# Reading a nanobody interface on sigma-70

The starting design is a 113-residue nanobody that lies across a mostly helical face of RNA polymerase subunit sigma-70 from Ruminococcus, possibly a single domain of that protein. Nothing here has been made or assayed: all structures and binding effects are predictions.

Target sequence: MTETELTTRHWLNRAFYADKKAKALEMLVRQCRERAEGLSRCSEGNDKGRSDGAENGTENALMKLAEMERKADAQRVEAVNVLAEIQTIISGLHDDDLEAVLIHRYILFHTIEQTAEIMNYHPNTVKSKVKKAIQKLCTEMS

Starting nanobody: QVQLQESGGGLVQAGGSLRLSCAASGNTISKMGMGWYRQAPGKEREFVAAIFRNGSTNYADSVKGRFTISRDNAKNTVYLQMNSLKPEDTAVYYCASLLRNYWGQGTQVTVSS

The predicted pose of the binder on its target:
């Protein structure tokens, strides 16, 4: 595989890594939300003499939650934008079979085996079509 | 190496038109896929339009029917004709190779209502 074909493969993989990062940040948001909600429940049930520290902790947790939500939202937008770009460029191959193989592999994140099952191909046929699709895309992009 | 320089940005009223140019130097752009990208303040950069090495074109849904990408190989230049401009089109527009290894500096487009 040539250097430009490797670059094209990495270009296609951008969607996978952007999506994984978005999912990871969304998980962190859930953890931050649970901590902020837990502190709010504690603040409501605290004795009078301990409320000041709990209120500061709750406010800090809510600020961290808001910041994490912003980061997760920005990453989700990035992931959607990358997917849209890749899908639009793949459609430019003008080969329905090769386009479909790339959609399964790089947009839907199906494995070679899953793609083979869905498309009624042998897994080795899918591997060959992915290579051919990458070569064709590389020619048009580089 | 390829160097890219955008021009043609500016202020335009909604409904107006602009043509962006991307002049290349170093190597010929007729032998590579080229595209336009844009980034509005506070937003992520997004794909706008592509022209493949073979001349076929692709567009983001948000600009389809309004924008046209083209290439003049004799001038080693890629164009983006932008018609029916909307305030939402306000952004810095970048010319780039489709593999994203060569980028221009960007040109500002501002669409007022």
């Amino acid at each position: 595989m040539t250097e430009t074909e490797l670059t094209t493969r990495h270009w296609l993989n951008r969607a996978f890594y952007a999506d994984k990062k978005a999912k990871a940040l969304e998980m962190l948001v859930r953890q931050c939300r649970e901590r902020a909600e837990g502190l709010s429940r504690c603040s409501e049930g605290n004795d009078k003499g301990r409320s000041d520290g709990a209120e500061n902790g709750t406010e800090n947790a809510l600020m961290k939650l808001a910041e994490m939500e912003r980061k997760a939202d920005a990453q989700r937008v990035e992931a959607v934008n990358v997917l849209a770009e890749i899908q639009t460029i793949i459609s430019g191959l003008h080969d329905d079979d090769l386009e479909a193989v790339l959609i399964h592999r790089y947009i839907l994140f199906h494995t070679i085996e899953q793609t083979a099952e869905i498309m009624n191909y042998h897994p080795n046929t899918v591997k060959s079509k992915v290579k051919k699709a990458i070569q064709k895309l590389c020619t048009e992009m580089s | 190496q390829v160097q890219l320089q955008e021009s043609g940005g500016g202020l335009v009223q909604a409904g107006g038109s602009l043509r962006l140019s991307c002049a290349a130097s170093g190597n010929t752009i007729s032998k590579m896929g080229m595209g336009w990208y844009r980034q509005a303040p506070g937003k992520e950069r997004e794909f706008v339009a592509a022209i493949f090495r073979n001349g076929s074109t692709n567009y983001a849904d948000s600009v389809k029917g309004r924008f046209t990408i083209s290439r003049d190989n004799a001038k080693n230049t890629v164009y983006l004709q932008m018609n029916s401009l909307k305030p939402e089109d306000t952004a810095v527009y970048y010319c780039a190779s489709l593999l994203r290894n060569y980028w221009g500096q960007g040109t500002q487009v501002t669409v007022s209502s």

Numbering runs sequentially along each chain, not by an antibody scheme. The binder's framework meets one target helix: Y37 hydrogen-bonds to E85, F47 rests against E85, T88 and I89, and E44 lies by V77 and the like-charged E78. CDR2 spans the target's T88 to G92 and E140, while CDR1 and CDR3 gather around its M141, with CDR3 also reaching W11.

Each variant is compared with the parent, meaning the best design so far. Replacements are always in the binder, and carry forward only when the variant becomes the parent.

## CDR2 and CDR3 around the target's I89 and M141

What happens when Y59P is combined with L99P? The modelled interaction gets far weaker, and no reliable placement emerges. Y59 only grazes the target's T88, but L99 lies against its T7, W11, M141 and S142. Proline shortens that nonpolar reach and constrains the backbone at both sites, so either replacement could be responsible.

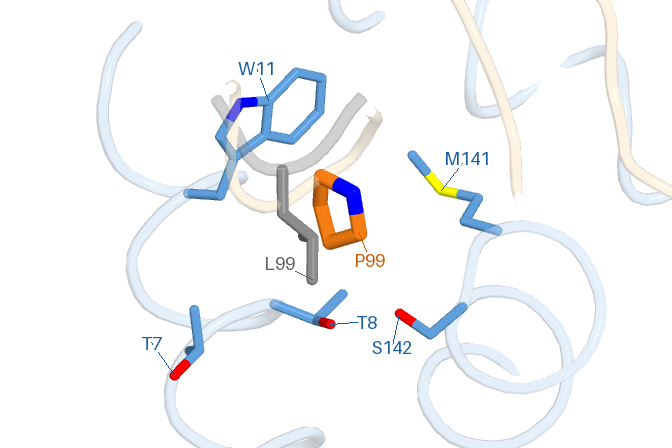
L99P near the target's T7, W11 and M141, with the old side chain gray, the new one orange and target residues blue. Dashes in these pictures mark polar contacts in a single prediction; the text counts only contacts that most of the models share.

How do A50F, F52Y and Y59L fare together? This variant underperforms badly in silico, despite new contacts. F50 reaches the target's I89 and M141, which alanine hardly approached, and Y52 keeps the old ring's contacts while hydrogen-bonding to the I89 backbone. Position 59 stays peripheral. However, the binder's L98 loses I89 and its backbone hydrogen bond to W11, and L99 loses S142, suggesting that the added bulk displaces CDR3.

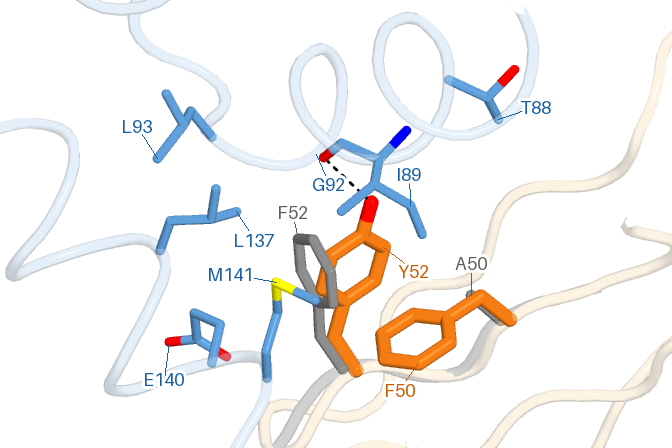
F52Y and A50F among the target's I89, G92, E140 and M141.

What does M32R with L98M do? Binding becomes much less likely, by the model, which cannot settle on an arrangement. M32 is marginal to the interface, whereas L98 sits against the target's I89 and M141. Flexible methionine may fill that spot less well than branched leucine, though the pairing leaves this unproven.

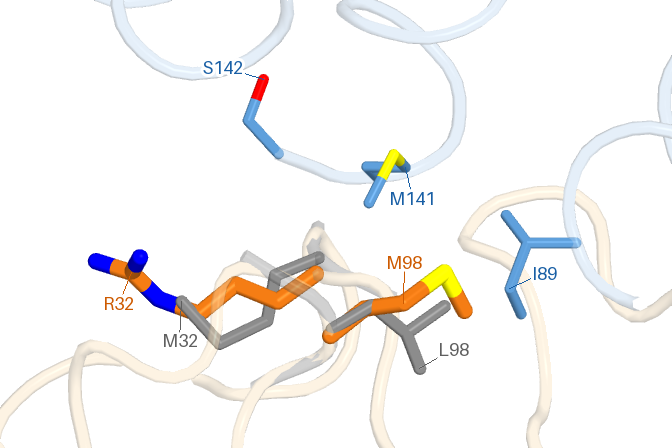
L98M and M32R beside the target's I89, M141 and S142.

Where do F52Y and R100E lead? The result is far inferior by the score, with no dependable complex. Glutamate could ease the repulsion between R100 and the target's R14, but it replaces a salt bridge to the target's E85 with like charges. Tyrosine also brings a hydroxyl to the nonpolar contact with I89, and the two effects cannot be separated.

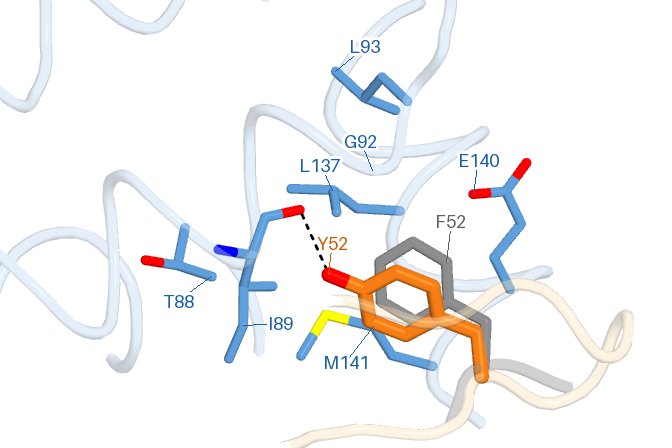
F52Y beside the target's I89, G92 and E140.

Suppose F52L is paired with L98H? The modelled interaction weakens sharply and the binder's position becomes uncertain. Leucine keeps position 52 hydrophobic, though smaller. Histidine puts a polar ring where L98 meets the target's I89 and M141, plausibly a poor match for those greasy side chains.

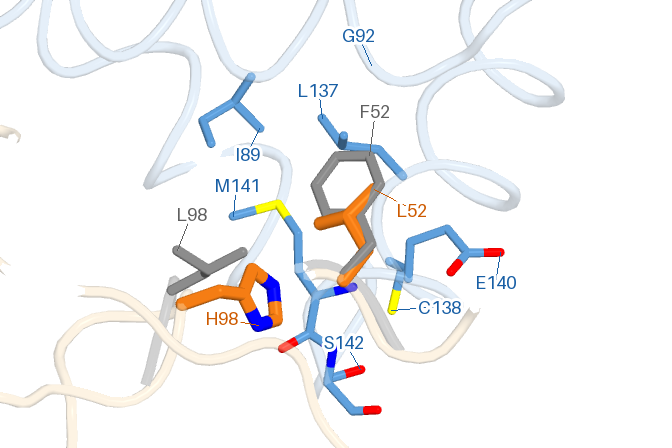
F52L and L98H on the parent's pose, near the target's I89, E140 and M141.

And M32S with F52N? The variant underperforms by a wide margin in silico, without a trustworthy docking. Serine alters a residue that merely brushes the target's last three positions. Asparagine swaps the ring lying against the target's I89, G92 and E140 for a small polar amide, so lost hydrophobic contact is a reasonable suspect.

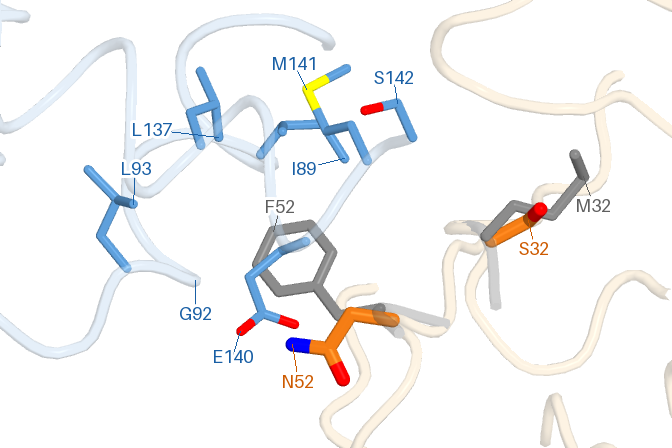
F52N and M32S on the parent's pose, near the target's I89, G92 and M141.

## The T88 patch and the neighboring loops

What comes of M32R alongside N58K? The two designs are about level by the score, and the parent stays. R32 remains at the fringe. Position 58 gives up a hydrogen bond to the target's T88 backbone and instead lays lysine along T88 and S91, apparently an even trade. Since M32R is tolerated here, L98M becomes the likelier cause of the earlier M32R/L98M result.

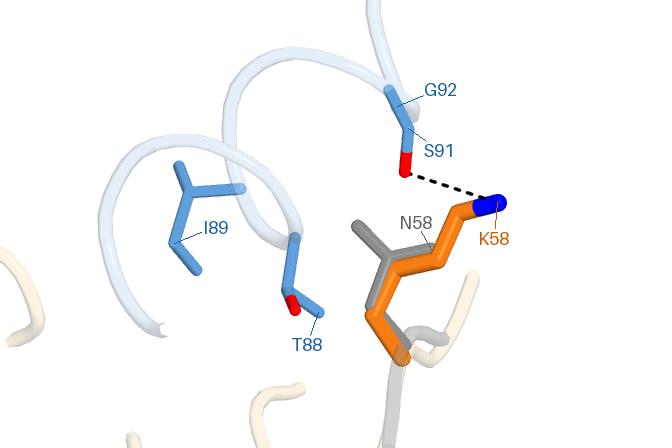
N58K next to the target's T88, I89 and S91.

How does the binder respond to G33D and N58M? It is far less likely to bind, by the model, and cannot be placed with confidence. Methionine forfeits the side-chain hydrogen bond to the target's T88, but so did lysine. That directs suspicion to G33, whose backbone bonds to the target's M141 backbone and may leave little room for a charged side chain.

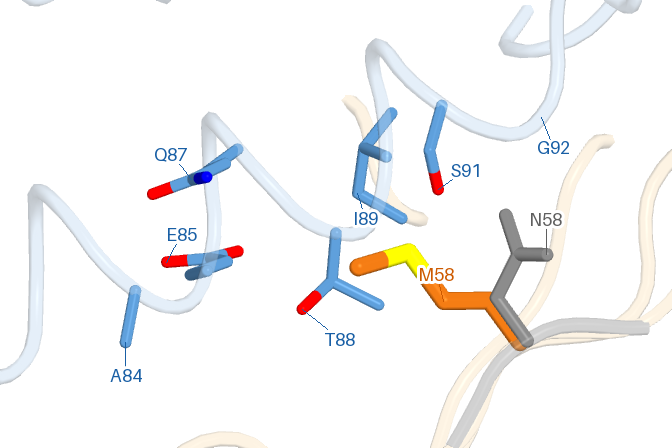
N58M on the parent's pose, along the target's T88, I89 and S91.

What is the effect of N54M, N58H and L99S? The modelled interaction is much weaker, with no clear binding geometry. Methionine cannot make N54's side-chain hydrogen bond to the target's E140, histidine reshapes the T88 contact, and serine removes most of the nonpolar surface facing W11 and M141. No single cause can be picked out.

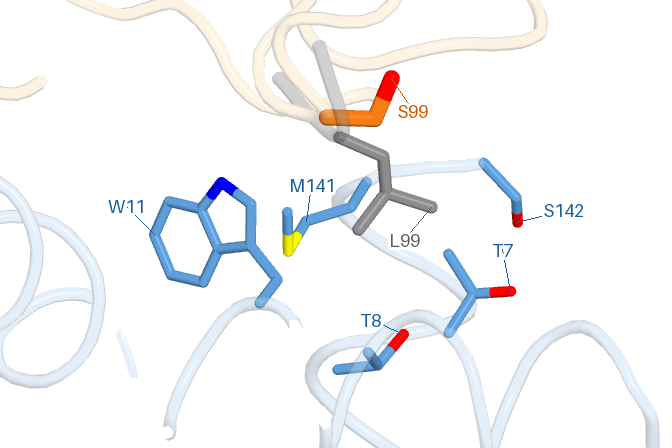
L99S facing the target's T7, W11 and M141.

How do F52Y and L99I compare with the parent? They are greatly inferior by the score and yield no convincing complex. Isoleucine is as hydrophobic as leucine but branches nearer the backbone, which may alter its fit against the target's W11 and M141. Tyrosine at 52 has now appeared in three poor variants, though never alone.

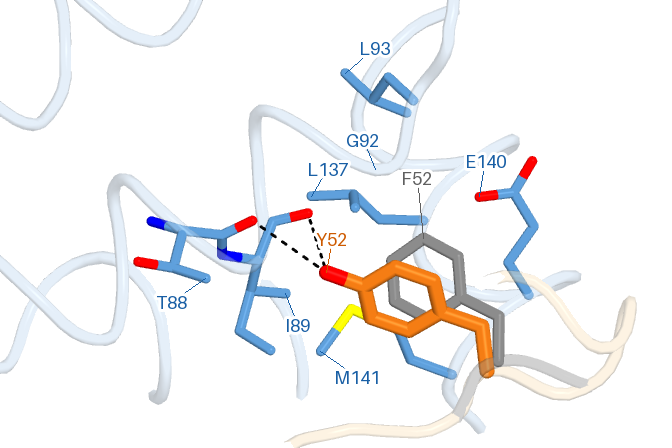
F52Y among the target's I89, G92, E140 and M141.

## Around the target's E140

What follows from F52L with N54H? This variant outperforms the parent in silico and takes its place. L52 retains the target's E140 but lets go of I89 and G92, and H54 only skims T139 and E140, without asparagine's hydrogen bonds. Elsewhere the binder's E44 gains A74, N58 gains I89 and R100 leaves the like-charged R14, while L98 loses I89 and L99 loses T7.

The local contacts do not explain the gain, which may come from slight reseating of the binder. Because F52L is acceptable here, L98H looks the more probable culprit in their earlier pairing.

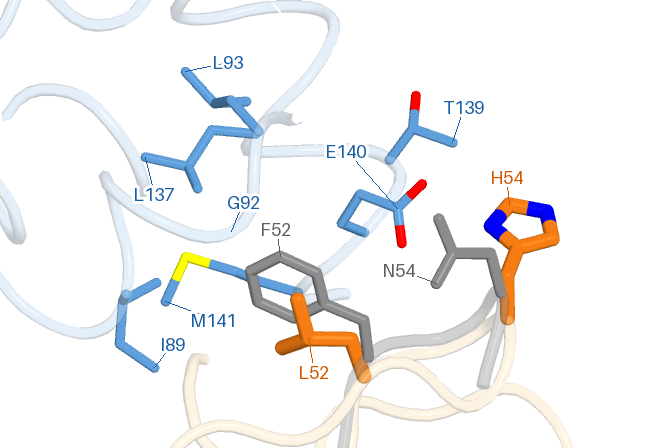
F52L and N54H near the target's I89, T139 and E140.

From this parent, what do G33R and L52N produce? The modelled interaction gets far weaker, and the binder adopts another pose. R33 abandons the backbone bond to the target's M141 for salt bridges with its E55 and E59 and contact with L62. N52 moves from the target's E140 to the target's E44. These attractive-looking contacts belong to a different site and do not make up for the original one.

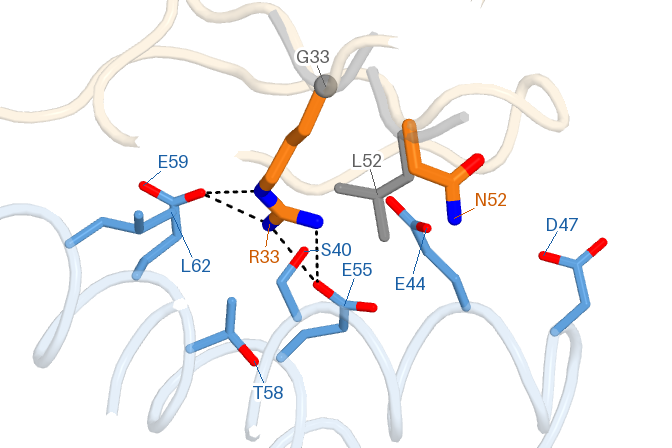
G33R and L52N, with the parent laid onto the variant's pose, near the target's E44, E55, E59 and L62.

What about G33I, L99K and R100I together? The model rates binding as much less likely and finds no firm placement. Isoleucine adds bulk at the backbone contact with the target's M141, and lysine brings charge to the nonpolar W11 and M141 patch. R100 just grazes the target's S142 in this parent, so its replacement seems the least suspect.

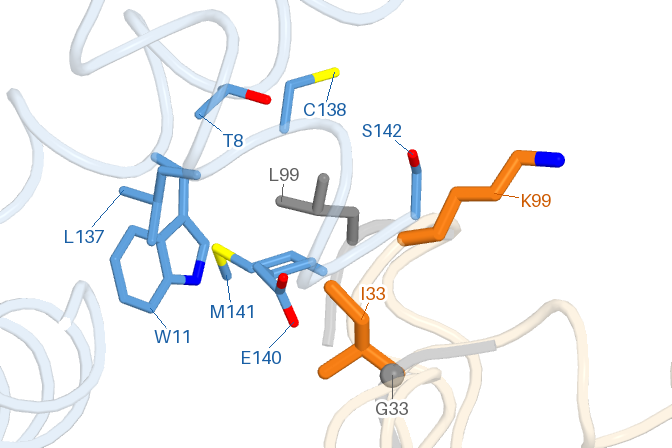
L99K and G33I on the parent's pose, near the target's W11, M141 and S142.

How does M32Q with R53K turn out? It underperforms in silico, though the interface holds. Q32 makes fuller contact with the target's S142, and K53 keeps arginine's backbone bond to E140 while adding a hydrogen bond to the S142 backbone. The binder's R100 pairs with E85 again but returns toward R14, and L99 regains T7. Meanwhile E44 loses A74, N58 loses I89 and L98 loses M141, nonpolar contacts that may outweigh the additions.

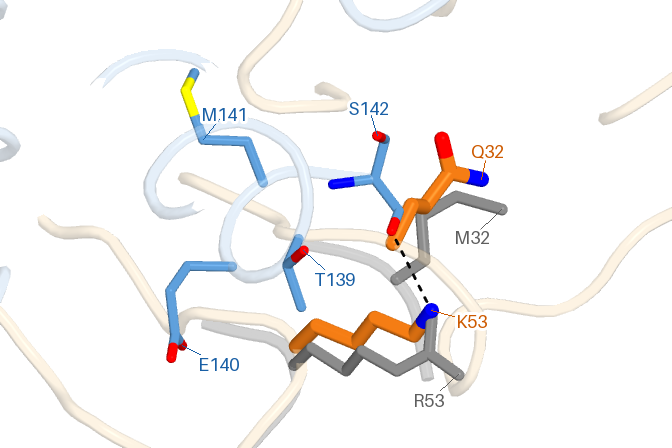
R53K and M32Q beside the target's E140, M141 and S142.

What changes with H54S and S56T? The variant is superior by the score and becomes the parent. Where histidine hardly engaged the target, S54 hydrogen-bonds to E140 through both backbone and side chain, as a small hydroxyl beside a carboxylate readily can. T56, like the serine before it, only brushes the target's G92 and H94, and the binder's L99 picks up T8. The contacts point to S54, although it is not tested alone.

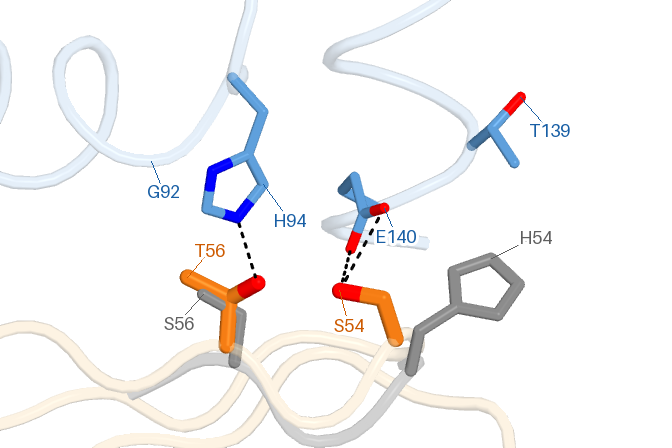
H54S and S56T near the target's G92, H94 and E140.

## The M141 backbone and the T88 patch

Now what do G33L and N58Y do? The modelled interaction becomes far weaker, leaving the pose unresolved. Leucine may crowd the close backbone approach to the target's M141. Tyrosine puts a large ring where N58 bonds to the target's T88 and touches I89, so either site could be overfilled.

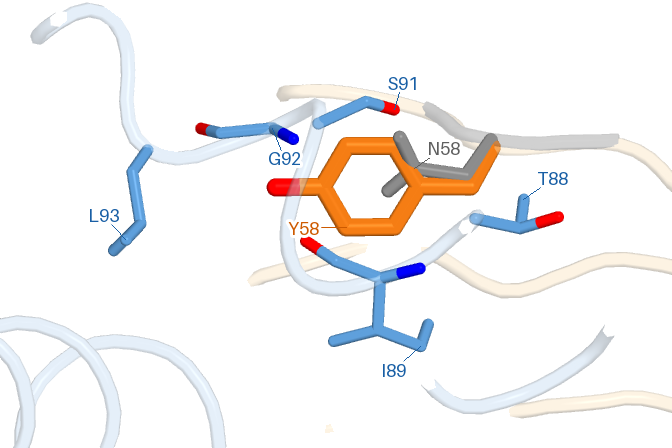
N58Y on the parent's pose, beside the target's T88, I89 and S91.

What if G33L comes with M32E and L98I? This variant is far less likely to bind, by the model, and has no credible placement. Besides the bulk at 33, it adds a negative charge near the target's final residues and shifts the branch point of the side chain touching M141. G33L recurs in two poor variants, which is suggestive without clearing its partners.

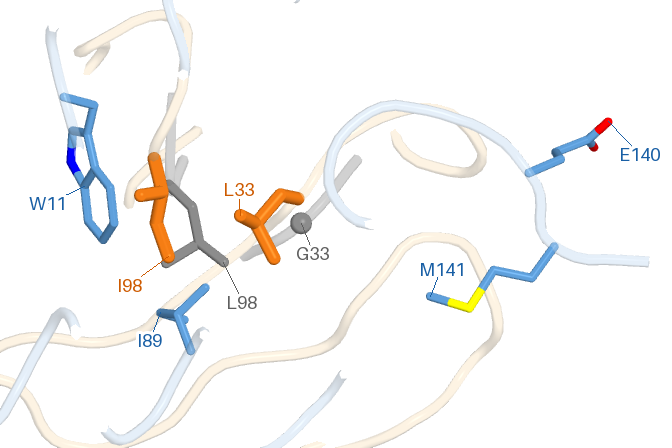
L98I and G33L near the target's I89, E140 and M141.

How do G33A, N58V and R100Y perform as a set? They outperform the parent in silico and are kept. A33 sets a methyl against the target's M141, and its backbone bond moves to S142. V58 exchanges the T88 hydrogen bond for nonpolar contact with T88 and I89, while Y100 leans on S142, which arginine scarcely reached.

The binder's L52 also gains G92 and T56 gains H94, although L99 loses T8 and S142. A closer fit at several points is a plausible explanation, with the credit shared among the replacements.

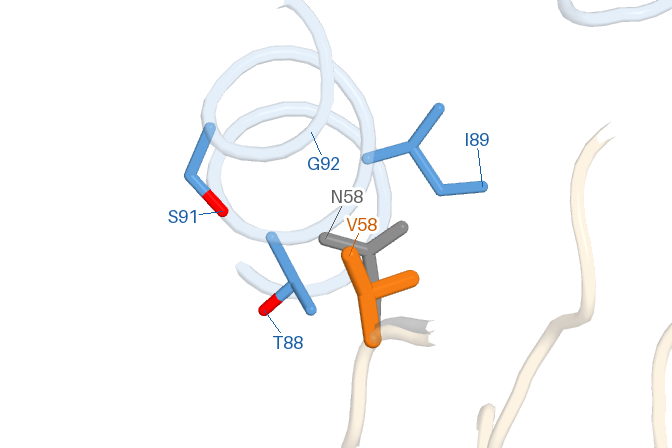
N58V against the target's T88 and I89, with S91 and G92 nearby.

## What this target wants

That variant is the best overall, and its modelled interaction is far stronger than the starting design's, with a confidently predicted interface. It carries G33A, F52L, N54S (by way of histidine), S56T, N58V and R100Y.

Final nanobody: QVQLQESGGGLVQAGGSLRLSCAASGNTISKMAMGWYRQAPGKEREFVAAILRSGTTVYADSVKGRFTISRDNAKNTVYLQMNSLKPEDTAVYYCASLLYNYWGQGTQVTVSS

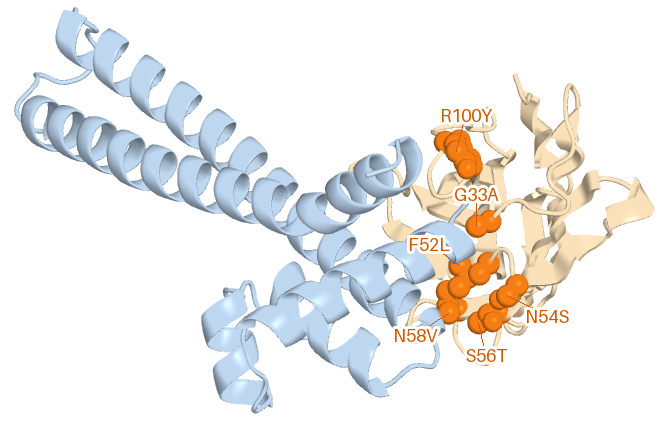
The whole final complex, with the target pale blue, the binder pale orange and side chains that differ from the start as orange spheres.

The predictions favor nonpolar cover over the target's T88, I89, M141 and W11, supplied by the binder's F47, V58, L98 and L99. Every variant that replaces either CDR3 leucine fares much worse, even with similar side chains, though always alongside other replacements. The framework, never varied, adds hydrogen bonds from Y37 to the target's E85 and from the R45 backbone to N81.

At the target's C-terminus, the predictions favor close backbone pairing through the binder's A33 and R53, a small hydrogen-bonding residue such as serine at 54 for E140, and a moderate hydrophobe such as leucine at 52. At the edges, T56 and Y100 rest on the target's H94 and S142.

They argue against anything larger than alanine at 33, tyrosine or asparagine at 52, and proline, polar or charged residues at 98 and 99. Extra hydrogen bonds and salt bridges do not by themselves improve predicted binding, particularly when they come at the expense of the nonpolar core.